Biochemist: What surface does this antibody Fv cover on the transcriptional regulator MraZ? These are the starting sequences.

Target: MFLGTYTPKLDDKGRLTLPAKFRDELTGGLVVTKGQDHSLAVYPKEEFAARARKAAAVSRTSPEARAFIRNLAASADEQRPDAQGRITLSVGHRSYAGLTRECVVIGSVDFLEIWDAQAWATYQEETEAAFAAAEDDVLDGFL

Binder: VH: QITLKESGPTLVKPTQTLTLTCTFSGFSFEDEDVEISWIRQPPGKALEWLASINSYDKKRYNPSLKSRLTVTKDTSKNQVVLTMTNMDPVDTATYYCARLVIEGENYWGQGTLVTVSS VL: DIQMTQSPSSLSTSVGDRVTITCRASQDIRDSLAWYQQKPGKAPKLLIYDADDLYSGVASRFSGSGSGTDFTFTISSLQPEDVATYFCQQYRDYYLTFGQGTKLEIK

Modelled complex:
């Protein structure tokens, strides 16, 4: 389970050190891919596979879902962290997420997200009011 | 100034248990994400990684030696302790503790020679 | 585990000569490779990390290259103080492994 917020720095070769707390779940392999809201998503390899299978079942009845899954899988980069806990983010991934030196890594329960630090701050400002005022249909079944 | 120093016995008899202490200064498990490693080098031979421990008490061991090794830390004393059971003459080596942050902080203790003989 | 095979095991050459040492990994380690210098009775000293990056304070005559499984360490012009044993180390996995070393001497 991945929880919390961390502020690693991206080096000049596109390497990012993952939080030490999360490394055990990722040493067997991980997938970096494009996330929503111009973030990157980092999945344990098994979690990505499970999500892909679930999405494939939905895509049988939806050309839009199929195109989305194909684009997501095409951007996927399978890696293992090195002994320092580092992964290498491709130029394409860094460009998609607008990453600069200051990054934010957040836990999203079953996976991690990587954000540019300023983009994350902006996202939080824009969404905190909605979170605090959330209607029952947004929170349906969650709490 | 970052320093690490190994201490413990320099002579051990076969079958005895070796206990080595790494005392460090210039950083702390409380202040940073830190990992300390134990590495040994038999005379004239390659270095061999033994164990590591980090700020979150995550321990990793060389699989070929795992049944004989224990690594622990004392955060308040800035110490890491390695215990290796059932010593044998082939375990004669210089034992190092090190902080191996490749890009930024690569620091080794001076090493301590441990001789295992009757 | 990932085995590191280094060659040559020893090398004797002249001051000013170019020195080349190679290291081969048993599987792909990308660029997670370091080169160390070790003088007798001393702890290893890091020279090169991430295959080709010079560690802080290290002379520019030292360099590294390669990726994947084949790596090369070079001293562009050998100096008397470079007499030492040199070895590679991989850190692709948490199970760190080291090359057996190349003993470098001056004729």

Structural biologist: It covers a largely basic patch of loops, strands and a short stretch of helix. Light-chain aspartates pair with K13, R15, R80 and R86, CDR-H2 lies against A20 and D24, and the third CDRs hydrogen-bond to A83 and Q84. H: and L: mark the binder's chains, numbered sequentially, while target residues have no prefix. Every structure and binding outcome here is a computer prediction, not a measurement.

Biochemist: Call the best design so far the template. What do L:Y91N and L:Y94N do to it in the first trial?

Structural biologist: Predicted binding is much weaker. L:Y91 shares a backbone hydrogen bond with A83, which L:Y94 only grazes. The variant cannot be placed reliably; perhaps one or both rings support CDR-L3's shape.

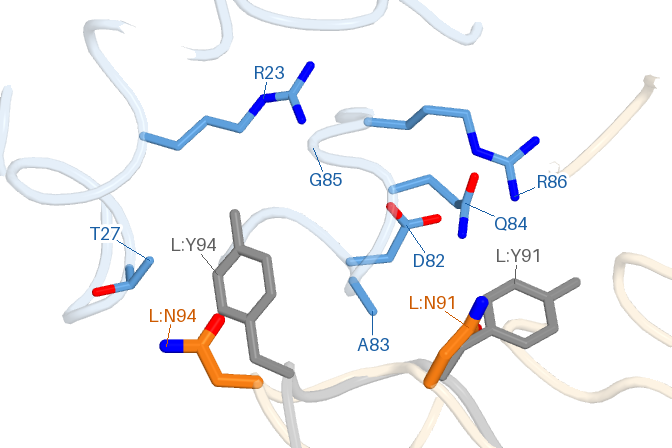
L:Y91N and L:Y94N are overlaid on the earlier pose near A83 and Q84, with old side chains gray, new ones orange and target residues blue. These views use one predicted model apiece and draw its polar contacts as dashes; the text goes by what most predictions agree on, which may be fewer bonds.

Biochemist: What about H:K58H with H:I102P?

Structural biologist: That variant is far less likely to bind, by the model. H:K58 forms a salt bridge with D24, while H:I102 rests against Q84 and bonds to it through the backbone. The new contacts are uncertain, but proline lacks an amide hydrogen and may distort CDR-H3.

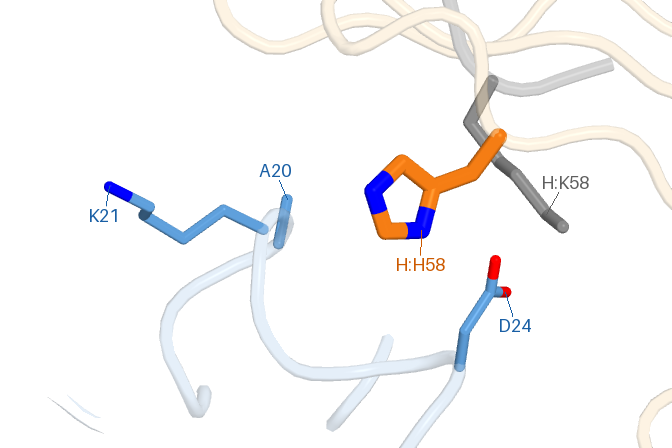
H:K58H is shown beside A20, K21 and D24.

Biochemist: And H:D33P with L:R30N?

Structural biologist: The pair is predicted to be very harmful. H:D33 only brushes A20, whereas L:R30 hydrogen-bonds to Q79 and T88. No dependable complex emerges. Asparagine may not reach those partners, or proline may bend CDR-H1.

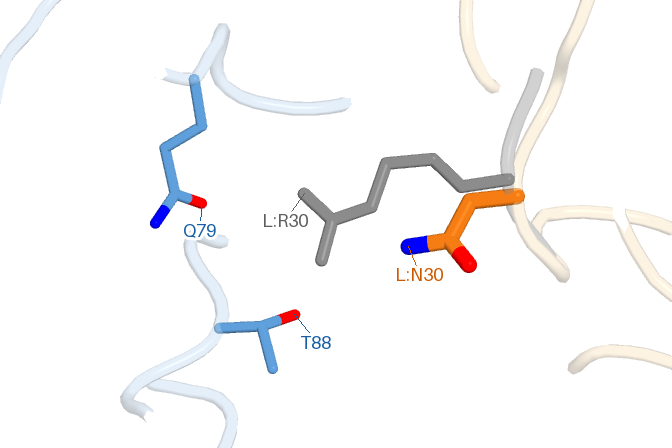
L:R30N appears with Q79 and T88.

Biochemist: How does H:K58H fare alongside L:D53E?

Structural biologist: Predicted binding is stronger, and this becomes the template. Histidine trades the D24 salt bridge for packing against K21 and D24, while glutamate keeps the bridge to K13. H:I102 loses its bond to Q84. A mostly neutral ring may suit the neighbourhood of K21, though this trial cannot separate the mutations.

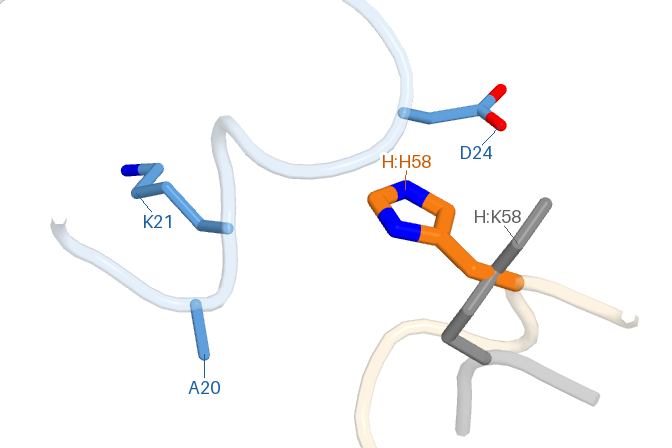
A20, K21 and D24 are drawn around H:K58H.

Biochemist: What happens with H:I102Q and L:R92Y?

Structural biologist: By the model, binding becomes far less likely. The template sets H:I102 against Q84, and L:R92 hydrogen-bonds to the R80 backbone. Disturbing either could matter, but the variant has no trustworthy placement to inspect.

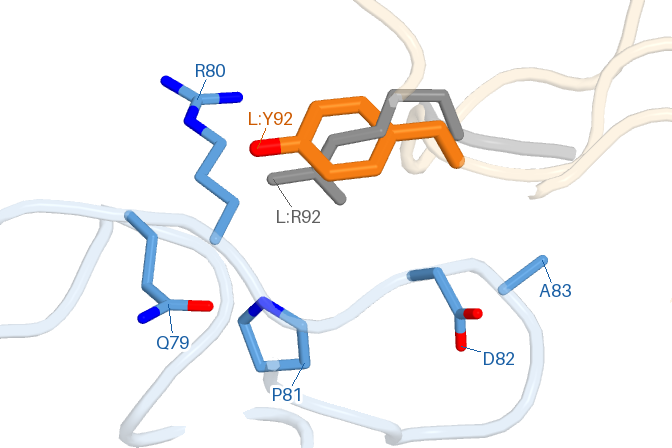
L:R92Y is shown near R80 and P81.

Biochemist: And H:N54Q with L:Y94F?

Structural biologist: Predicted binding is much weaker. Glutamine grazes R23 as well as A20, which asparagine already brushes, and phenylalanine lies against T27 just as tyrosine does. These contacts do not explain the loss.

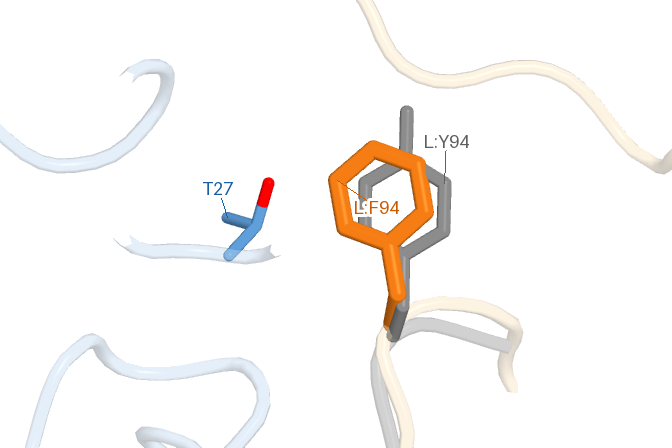
L:Y94F is drawn beside T27.

Biochemist: What comes of H:E103K with L:D93K?

Structural biologist: They are predicted to be very harmful together. In this template H:E103 has no stable contact and L:D93 merely skims R80 and A83. The lysines' contacts are unresolved, but the basic surface may repel the added positive charge.

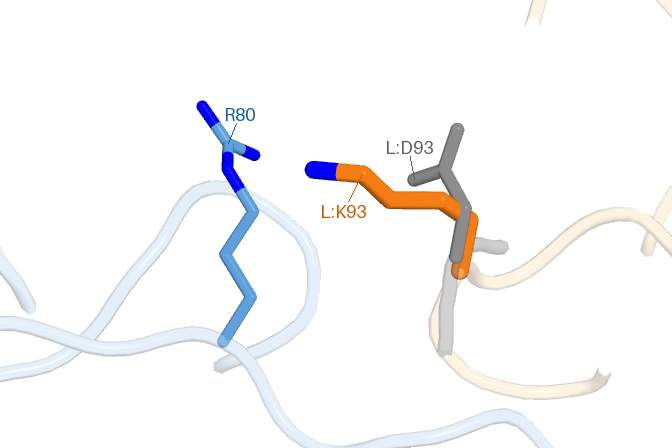
L:D93K appears next to R80.

Biochemist: What does H:N54D do alone?

Structural biologist: It is predicted to be helpful, and joins the template. Asparagine lightly touches A20; aspartate also brushes R23, and the backbone bond from H:I102 to Q84 returns. With size nearly unchanged, attraction to R23 is a plausible reason.

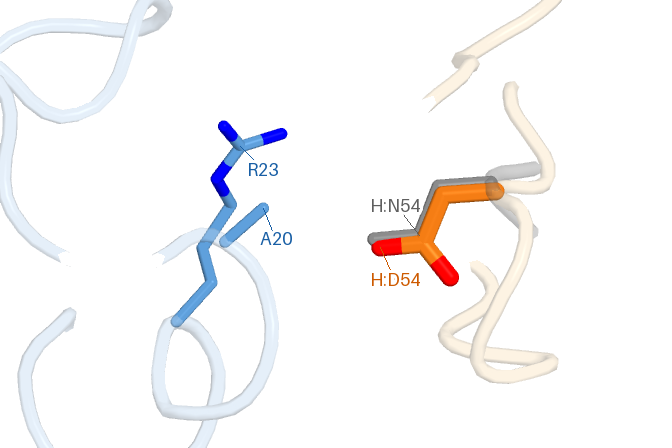
H:N54D is shown with A20 and R23.

Biochemist: And going back to lysine with H:H58K?

Structural biologist: Predicted binding is far weaker. Lysine regains the D24 salt bridge but gives up histidine's packing against K21, and L:Y94 loses its packing against T27. This isolates the position, suggesting that the ring's fit is worth more here than a charge pair.

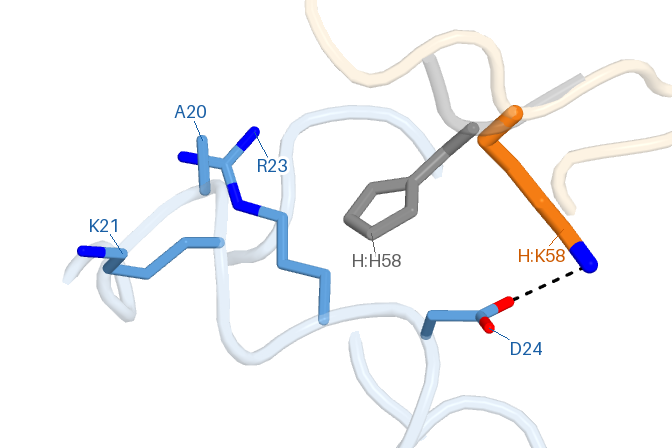
H:H58K appears among A20, K21, R23 and D24.

Biochemist: How about H:Y56A?

Structural biologist: The design is much less likely to bind, by the model. This CDR-H2 tyrosine lies across A20 and K21. The variant finds no convincing placement, probably because a methyl group cannot cover that surface.

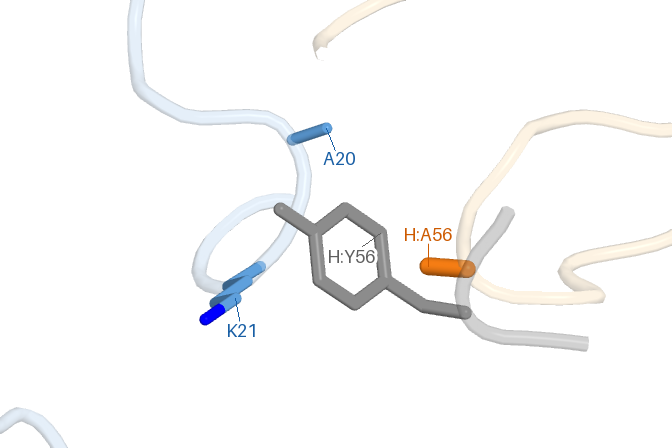
H:Y56A is drawn with A20 and K21.

Biochemist: What about H:D54Y together with L:D52Y?

Structural biologist: That is predicted to be very harmful. H:D54 sits near R23, and L:D52 forms a salt bridge with K13. Where the tyrosines would settle is unclear; lost charge or added bulk at either site could be responsible.

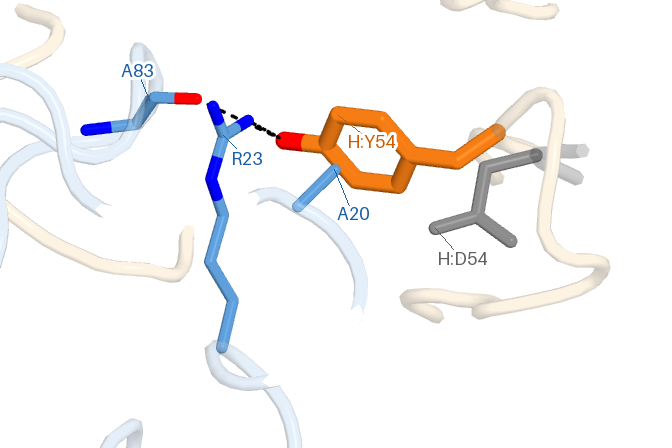
H:D54Y is shown near A20, R23 and A83.

Biochemist: And H:Y56D?

Structural biologist: Predicted binding is again much weaker, with no reliable complex. Aspartate could in principle attract K21, but charge apparently cannot replace the ring's packing over A20 and K21.

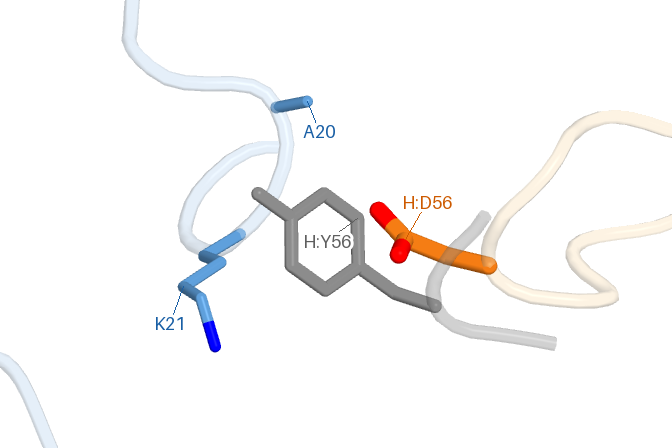
H:Y56D appears beside A20 and K21.

Biochemist: What do H:D33E and H:E103Q do?

Structural biologist: They are predicted to be harmless but no improvement, so the template stays. Either acid rests against A20. H:E103 grazes R86, and glutamine adds only glancing contacts with D11, R15 and Q84. H:D54 gains a salt bridge to R23 while H:I102 loses its Q84 bond, changes that may cancel.

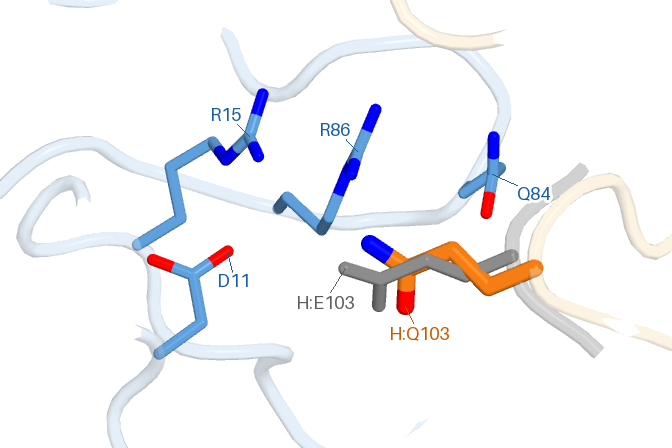
H:E103Q is drawn among D11, R15, Q84 and R86.

Biochemist: How does L:Y91R fare?

Structural biologist: Predicted binding is about the same, and the mutation is not kept. Arginine preserves the backbone bond to A83. H:R60 gains a salt bridge to D24 and a hydrogen bond to T27, while H:L100 loses its bond to Q84. A ring thus seems dispensable here.

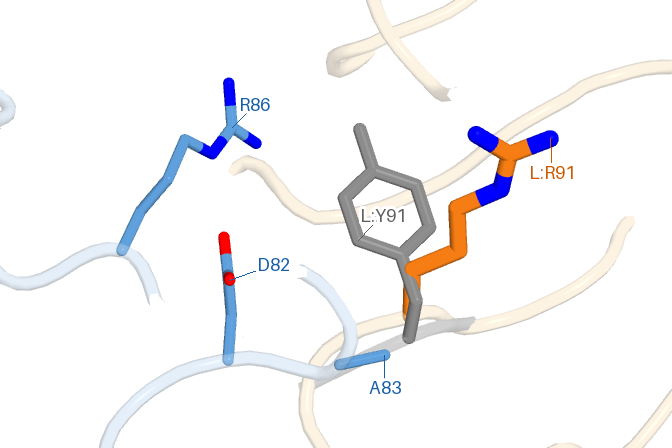
L:Y91R is shown with D82, A83 and R86.

Biochemist: And H:R60G with L:E53D?

Structural biologist: This variant is more likely to bind, by the model, and becomes the template. H:R60 only skims A83, glycine makes no lasting contact, and the restored aspartate still pairs with K13. The contacts explain little. Shedding a positive charge may help, but neither mutation is tested alone.

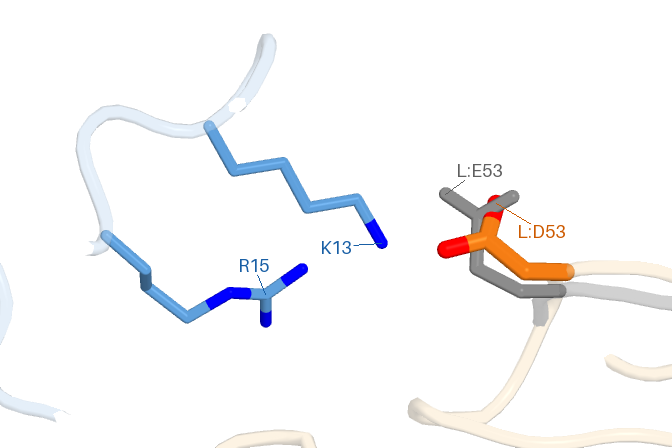
L:E53D appears beside K13 and R15.

Biochemist: Which design ranks highest overall?

Structural biologist: That last one, with far stronger predicted binding than the start. It carries H:N54D, H:K58H and H:R60G.

Final design: VH: QITLKESGPTLVKPTQTLTLTCTFSGFSFEDEDVEISWIRQPPGKALEWLASIDSYDHKGYNPSLKSRLTVTKDTSKNQVVLTMTNMDPVDTATYYCARLVIEGENYWGQGTLVTVSS VL: DIQMTQSPSSLSTSVGDRVTITCRASQDIRDSLAWYQQKPGKAPKLLIYDADDLYSGVASRFSGSGSGTDFTFTISSLQPEDVATYFCQQYRDYYLTFGQGTKLEIK

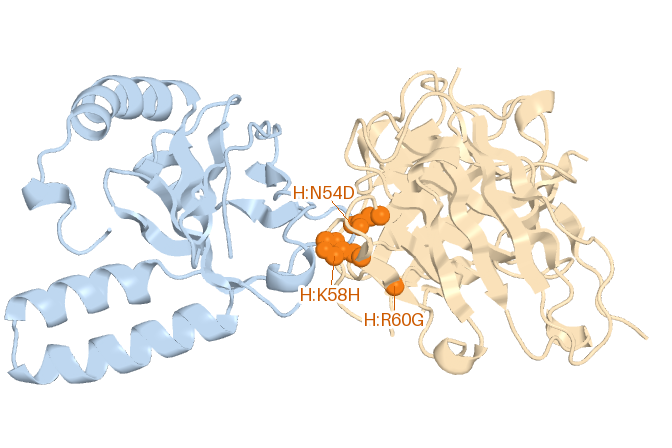
The whole final complex shows the target in pale blue and the binder in pale orange, with side chains that differ from the start as orange spheres.

Biochemist: So what does this target want from a binder?

Structural biologist: The predictions favor acids facing its basic residues: L:D31, L:D50, L:D52 and L:D53 around K13, R15 and R86, L:D93 at R80, and H:E35 and H:D54 at R23. They favor rings in CDR-H2, with H:Y56 over A20 and K21 and H:H58 against K21, R23 and D24. The backbones of H:L100, H:I102 and L:Y91 hold Q84 and A83, while L:R92 bonds to the R80 backbone and L:Y94 to R23.

Single mutations support H:D54, H:Y56 and H:H58; the other preferences rest on modelled contacts or paired changes. The predictions argue against a small or acidic replacement for H:Y56 and against lysine in place of H:H58, despite its salt bridge. More tentatively, they favor keeping proline out of the contacting loops and not swapping interface acids for lysine or tyrosine.